Minibinder variants against a LuxR family transcriptional regulator

An exposed β-strand edge offers backbone hydrogen bonds, but water satisfies those too, so a binder has to pair with the strand while also fitting the side chains around it. On this target, a LuxR family transcriptional regulator from Pandoraea, the strand lay between a largely nonpolar helical surface and a charged patch of glutamates and arginine. Every structure and binding outcome described here was predicted computationally, and none was measured.

Target sequence: MTIKVIIADDHPIVRLGIRLMLKDRLNVEIVGEASDSSELIAQLGKMPCDVIITDYSMPGGSYKDGLYLISYIRRYYPDVKVVVLTMLENLAILRSMLKLGVHSILSKSDDQERIAEAVTVVADGSHYVPATLAARLNQASSDESWGGEAPLLSAREVEVVRLFVSGMTITEIAARLNRSIKTVSSQKNNAMRKLGIGRDVDLYKYATRSGIG

Starting binder sequence: MRVFIVEVRVEDARGRTRRETVEFPADDDEPVPLAIARNLAIITFRIMGGDVIHVYRVRERRV

This is the structural model for those sequences.
């Protein structure tokens, strides 16, 4: 069975680039291309499609673009898997795409291998989300600024960091240490602030380098 | 390219559960232990409106 893909982007050179990235994948067939939402929806209505690869911004169509178009597709074509390929850096918009059930979000600057992988993975029903994007979305709720020498972590903070980097959830840590979830979350966030670390990924790097984990 | 694969059971706001999988591609030189991938999956599904109530498997494959 081949994976049937429609490519949607208002720039023909981008659509050509995606087509070239996928040309050697024997399990992928590009069954259509669209330059706006009207064309995309028309093709979804007349052809079987497993995966769409779409830009976030495609002006000029009757179904608009962005979150409105994504919501429309998720509602009326729920079996179609959605890969958004975009240059957007706005974390609130990226988070909203995930809330709508987008199966993958990739940058247009991503490696050709990632784009081809995403198609295969989402067609199988999995989500495909770059680790750096997932980490950035987590970091947006824990804003910190880097300053000066990192202070010593308290014993409670070391406990929480060690358990967190070993793979325990905040809920599991709270139960293990007989603390509230709010307390454990605060202790992790305080540790990150003291270390000058704004991202969970960097906390794992710190723990590995320092021998805590 | 390294890809971390996390298989989970997710509960939605209405109490219904289902099995889900998320994959996280990462650069070859990133020190991403499997424990980090587990936590990334929990966060990702929470953003999607689901609570991860069980993690069946965490593994890595190379592409």
């Amino acid at each position: 069975m081949t994976i049937k893909v429609i490519i949607a982007d208002d720039h023909p050179i981008v659509r050509l680039g995606i087509r070239l990235m996928l040309k050697d994948r024997l399990n992928v067939e590009i069954v259509g291309e669209a330059s706006d939402s009207s064309e995309l929806i028309a093709q979804l209505g007349k052809m079987p499609c497993d995966v769409i690869i779409t830009d976030y911004s495609m002006p000029g169509g009757s179904y608009k673009d962005g979150l409105y178009l994504i919501s429309y597709i998720r509602r009326y074509y729920p079996d179609v898997k959605v890969v958004v390929l975009t240059m957007l850096e706005n974390l609130a918009i990226l988070r909203s795409m995930l809330k709508l059930g987008v199966h993958s979000i990739l940058s247009k600057s991503d490696d050709q291998e990632r784009i081809a992988e995403a198609v295969t993975v989402v067609a199988d029903g999995s989500h495909y989300v770059p680790a750096t994007l997932a980490a950035r979305l987590n970091q947006a709720s824990s804003d910190e600024s880097w300053g000066g020498e990192a202070p010593l972590l308290s014993a409670r903070e070391v406990e929480v960091v060690r358990l967190f980097v070993s793979g325990m959830t905040i809920t599991e840590i709270a139960a293990r240490l007989n603390r509230s979830i709010k307390t454990v979350s605060s202790q992790k966030n305080n540790a990150m602030r003291k270390l000058g670390i704004g991202r969970d990924v960097d906390l794992y790097k710190y723990a590995t380098r320092s021998g805590i984990g | 390219m390294r890809v971390f694969i996390v298989e989970v059971r997710v509960e939605d706001a209405r109490g219904r559960t289902r099995r889900e999988t998320v994959e996280f591609p990462a650069d070859d030189d990133e020190p991403v232990p499997l424990a980090i991938a587990r936590n990334l999956a929990i966060i990702t599904f929470r953003i999607m409106g689901g609570d991860v109530i069980h993690v069946y498997r965490v593994r890595e494959r190379r592409v």

The binder had 63 residues, so all higher residue numbers belong to the target. In the starting model, its second strand, from T21 to P25, ran along the target's edge and made backbone hydrogen bonds with H127, V129 and A131. Its helix laid L40 against target A131, A134 and A135, and brought I47 and M48 onto the surface around target L98. At the charged patch, binder D27 and R61 formed salt bridges with target R114 and E117, respectively. Each design was made from, and compared with, the best one so far, called the reference.

The first design carried I43G, in the binder's helix, where isoleucine had rested against target N138. The variant showed greatly improved predicted binding and became the reference. The glycine hardly reached N138, and the binder settled into a shifted pose. Glycine usually costs a helix some stability, so the gain suggested that the bulky, nonpolar isoleucine had been an obstacle beside the polar asparagine, keeping the binder from seating well.

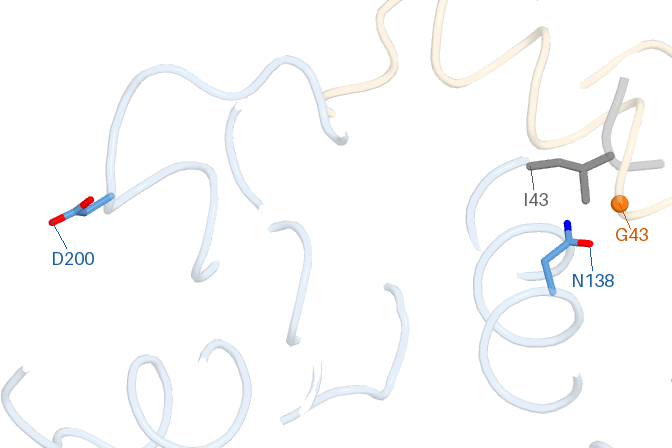
Binder mutation I43G with target N138 and D200, showing the old side chain in gray, the new residue in orange and the target's residues in blue. Dashes in these pictures mark polar contacts in a single prediction; some don't hold up in repeat predictions, and the text doesn't count them.

L40V shortened the helix leucine that covered target A131, A134 and A135. Predicted binding deteriorated sharply against the reference, and leucine was kept. The model gave no reliable placement for this binder, so there were no new contacts to read. Alanines project very little from a surface, and valine may have been too short to reach them.

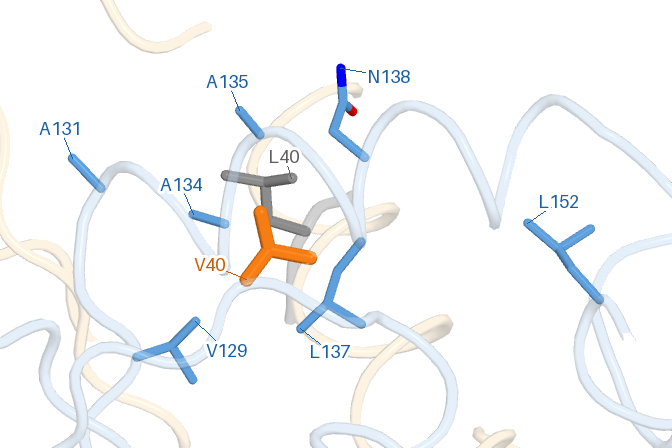
Binder mutation L40V among target residues including A131, A134, A135 and N138.

A26L enlarged an alanine on the binder's second strand that had only grazed target R114 and A131. Following this mutation, the binder was expected to bind far less tightly, and the design was set aside. Its position on the target was uncertain. One possibility was that leucine crowded a spot between two well-engaged binder residues, P25 and D27.

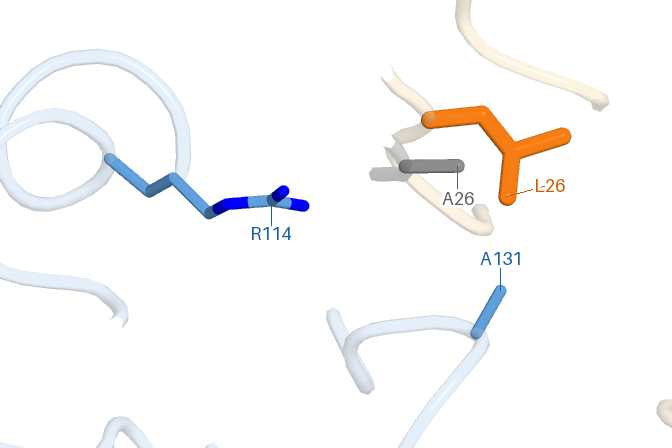
Binder mutation A26L beside target R114 and A131.

The next design, L40I, replaced the leucine over target A131, A134 and A135 with its isomer, which worsened computed binding by a wide margin. Isoleucine held on to A135 alone, and new hydrogen bonds from the binder's G43 backbone and T44 to target N138 did not compensate. Valine and isoleucine both branch at the β-carbon, which puts bulk near the backbone and suits a helix less well. Together the two results suggested that leucine's shape mattered beyond its hydrophobicity, and L40 stayed.

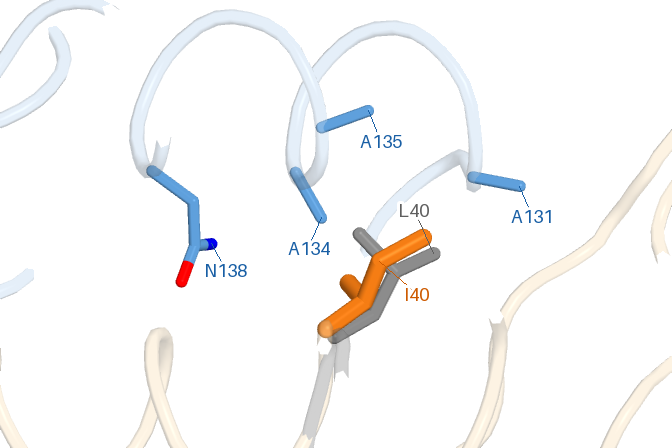
Binder mutation L40I with target A131, A134, A135 and N138, the old binder overlaid on the new pose.

E30F put an aromatic ring in a binder loop, where glutamate had made marginal contact with target T132. The variant showed much weaker predicted binding and was dropped. No dependable complex emerged, which left the cause open. A large nonpolar group may have been a poor substitute for a charge in a loop at the rim of the interface.

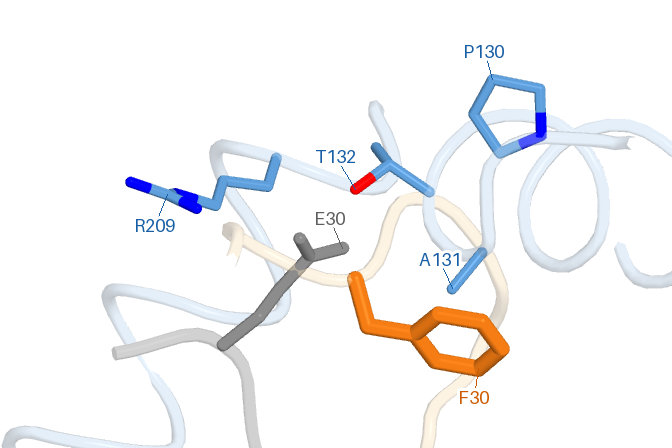
Binder mutation E30F with target P130, A131, T132 and R209, the variant overlaid on the earlier design's pose.

E23H changed the middle of the binder's pairing strand. The glutamate had lain against target V121, close to the like charge of target E117, while its backbone bonded to H127 and V129. Modelled binding improved over the reference, and this design, I43G+E23H, took its place. Histidine preserved the backbone bonds and the V121 contact and also met target Y128. Relief of charge repulsion and the fit of a ring against the tyrosine could both have contributed.

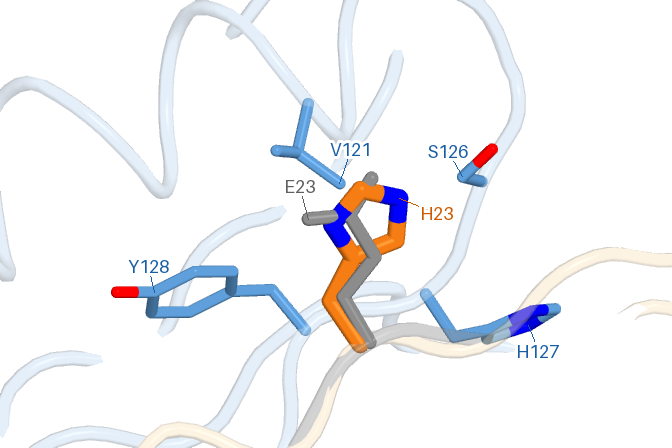
Binder mutation E23H with target V121, S126, H127 and Y128.

H23F exchanged that histidine, seated against target V121 and Y128, for a wholly nonpolar ring. Following the exchange, the binder was predicted to bind about as tightly as the reference, so histidine remained. Phenylalanine retained those contacts and the backbone bonds and added target S126. The pose moved, however, and binder T21 lost its contact with S126 while T44 lost the backbone hydrogen bond it made to target N138 in the reference. Either ring seemed to serve, implying that histidine's nitrogens were not essential.

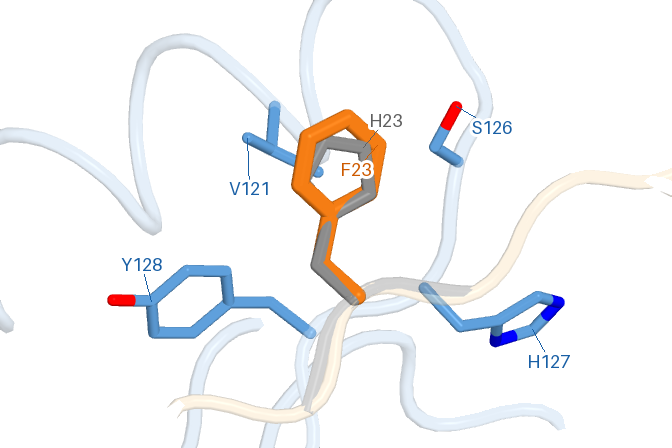
Binder mutation H23F with target V121, S126, H127 and Y128, the old binder superimposed on the new pose.

Next came H23K, which swapped the same ring on target V121 and Y128 for a flexible, positively charged chain and worsened predicted binding. Lysine kept V121 and the backbone pairing but gave up Y128, and the shifted binder lacked the bond from T44 to target N138. Had charge near target E117 been the whole story, lysine should have done well. The series at this position pointed instead to a preference for a ring that could lie against Y128, and H23 was retained.

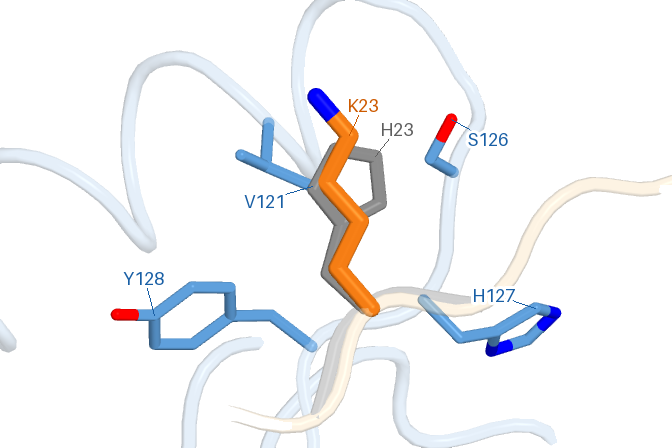
Binder mutation H23K with target V121, S126, H127 and Y128.

V3W placed tryptophan on the binder's first strand, where valine had just brushed target E117. The variant showed a large drop in computed binding and was not kept. Tryptophan engaged E117 no more than valine had, and the salt bridge from binder R61 to E117 disappeared. The large ring probably disturbed that ion pair while offering nothing in return.

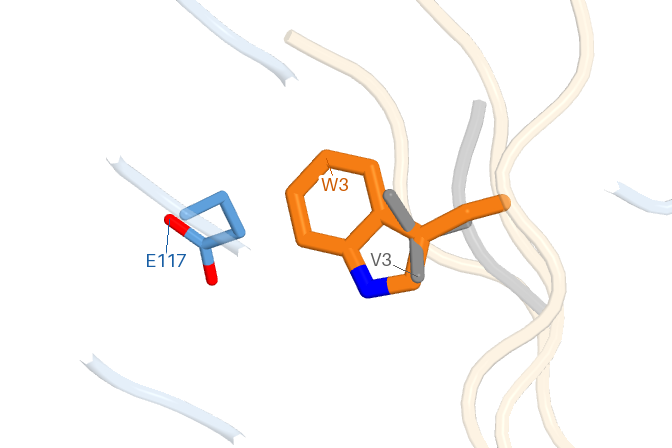
Binder mutation V3W near target E117.

F45Y added a hydroxyl to the binder helix phenylalanine that leaned on target H127. Predicted binding deteriorated severely, and the reference was unchanged. The variant could not be placed on the target with confidence, so contacts offered no explanation. If the tip of the ring was enclosed, the hydroxyl may have lacked either room or a hydrogen-bonding partner.

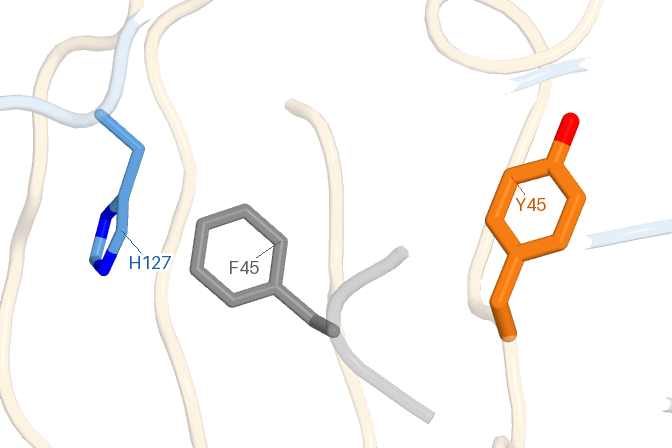
Binder mutation F45Y with target H127, the variant superimposed on the earlier design's pose.

F24Y made the same chemical change on the binder's second strand, at a ring touching target V129, A131 and A134. Following this mutation, the binder was expected to hold the target about as tightly as before. Tyrosine made the same contacts, although the backbone bond from binder T44 to target N138 was lost. Unlike position 45, this site apparently had room for a hydroxyl but drew no benefit from it. The reference kept F24.

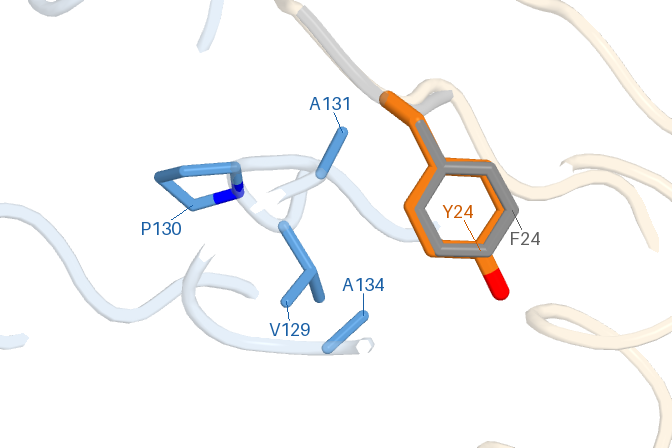
Binder mutation F24Y with target V129, P130, A131 and A134.

Binder P33 sat in a loop with no consistent contact with the target. It was changed in P33N, which improved predicted binding and made I43G+E23H+P33N the reference. Asparagine formed no lasting contact either, so the interface did not explain the gain. Releasing proline's backbone constraint might have helped the loop position the helix that followed it.

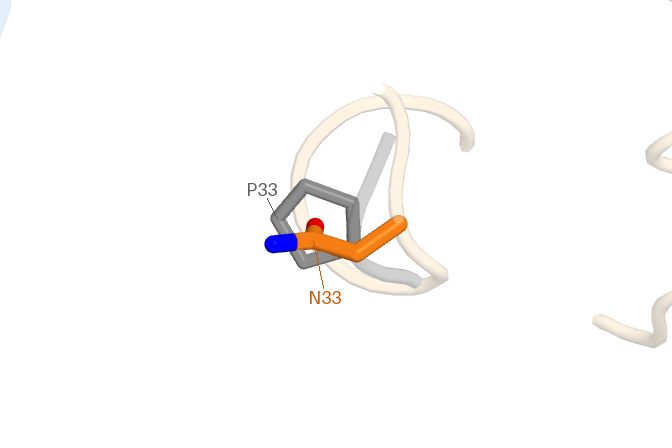
Binder mutation P33N, the old binder overlaid on the new pose, with no target residue near enough to draw.

P25F altered a proline on the binder's second strand that nestled among target R114, Y128, V129 and P130 and shared a backbone hydrogen bond with A131. The variant showed reduced predicted binding, and proline stayed. Phenylalanine had nevertheless kept all of those contacts, reached target L106 and added a backbone bond to V129, so lost contacts could not account for the result. Proline's compact, rigid ring may have fitted this hollow with less strain.

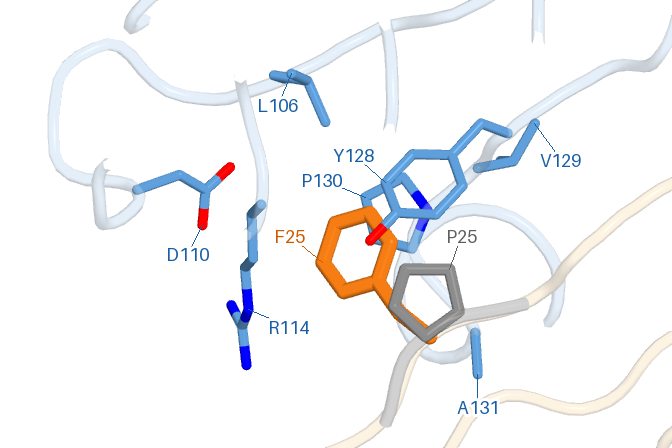
Binder mutation P25F among target residues including L106, R114, Y128, V129 and P130.

V63D put an acidic side chain at the end of the binder's third strand, where valine only skimmed target E113 and E117 in the reference. Modelled binding held roughly steady, and the mutation was not carried forward. The aspartate sat near the like charge of E117. A terminal residue can often move and stay hydrated, which may have softened the repulsion.

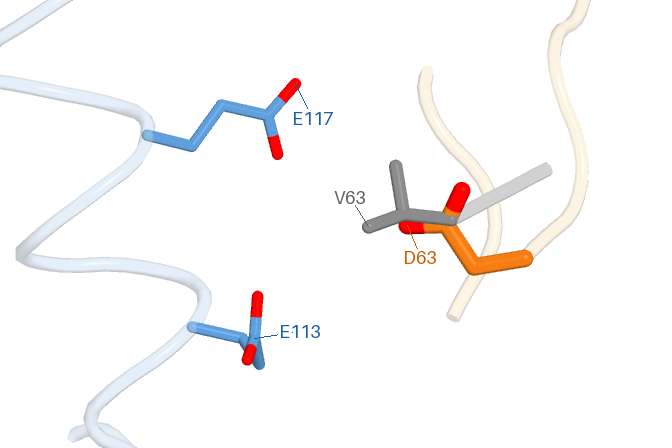
Binder mutation V63D with target E113 and E117.

T44L replaced the binder helix threonine that made a backbone hydrogen bond to target N138. Following this change, predicted binding was about as tight as that of the reference, which kept T44. Leucine made nonpolar contacts with target L98 and V129 in place of the hydrogen bond, while binder F24 lost its own contact with V129. The gains and losses appeared to cancel.

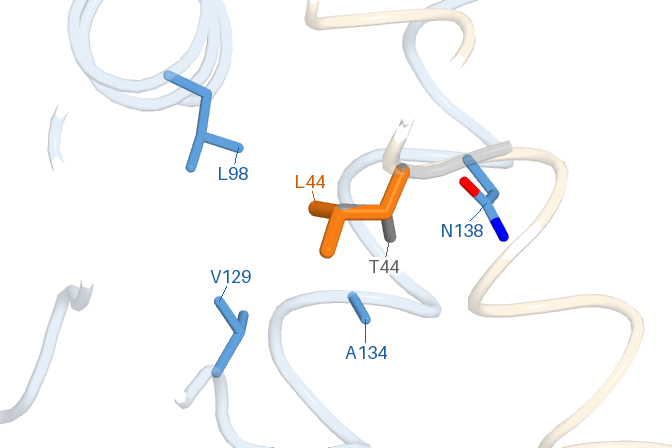
Binder mutation T44L with target L98, V129, A134 and N138.

Binder E20, on the second strand, lay at the fringe of target G125 and H127. It was trimmed in E20A, which left computed binding essentially alone and was not adopted. Alanine had no persistent contact with the target, and binder T21 no longer rested on target S126. Both the glutamate and that neighboring contact seemed to contribute little.

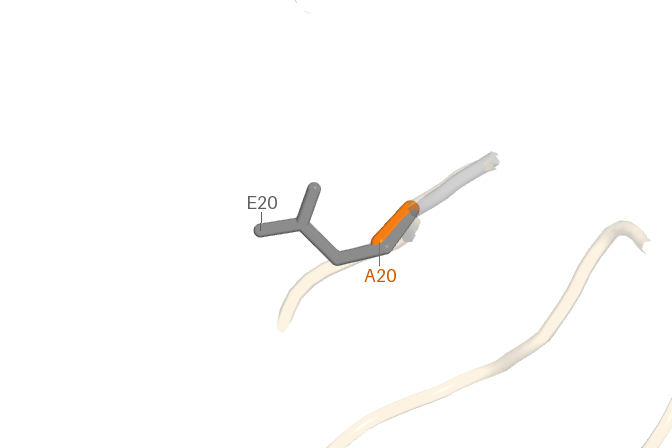
Binder mutation E20A, the old binder superimposed on the new pose, with no target residue close enough to show.

The best design of the series was I43G+E23H+P33N. It had a confidently modelled interface and was predicted to bind far better than the start.

Final binder sequence: MRVFIVEVRVEDARGRTRRETVHFPADDDEPVNLAIARNLAIGTFRIMGGDVIHVYRVRERRV

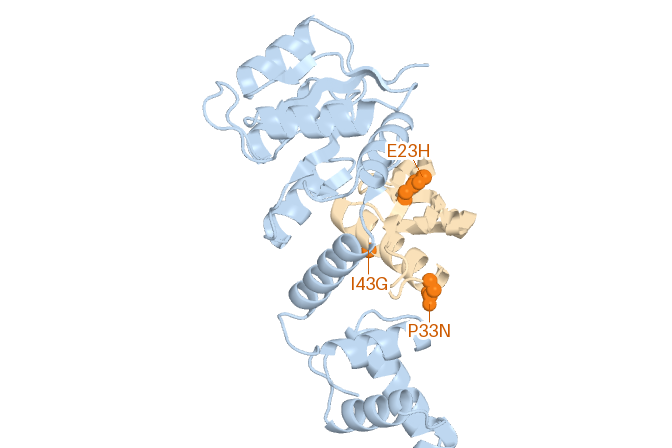
The whole final complex, with the target in pale blue, the binder in pale orange and the side chains that differ from the start as orange spheres.

Overall, the predictions favored a binder that paired its residues 21 to 25 with the target backbone at H127, V129 and A131. Along that strand they favored a ring at 23, histidine or phenylalanine, against target V121 and Y128, then phenylalanine or tyrosine at 24, proline at 25 and a small residue at 26. In the binder's helix they preferred leucine at 40 over the target's alanines, glycine at 43 beside target N138 and phenylalanine at 45, with asparagine over proline at 33 in the preceding loop. The best model also retained nonpolar binder I47 and M48 on target L98 and the salt bridges from binder D27 and R61 to target R114 and E117, although none of these residues was mutated. Binder positions 20, 44 and 63 tolerated the substitutions tried.

The predictions disfavored β-branched residues at binder positions 40 and 43, glutamate or lysine at 23, a hydroxyl on the ring at 45, and large nonpolar replacements at 3, 25, 26 and 30. In general, they favored side chains shaped to let the strand and helix sit against the target, and added bulk or extra contacts alone brought no predicted gain.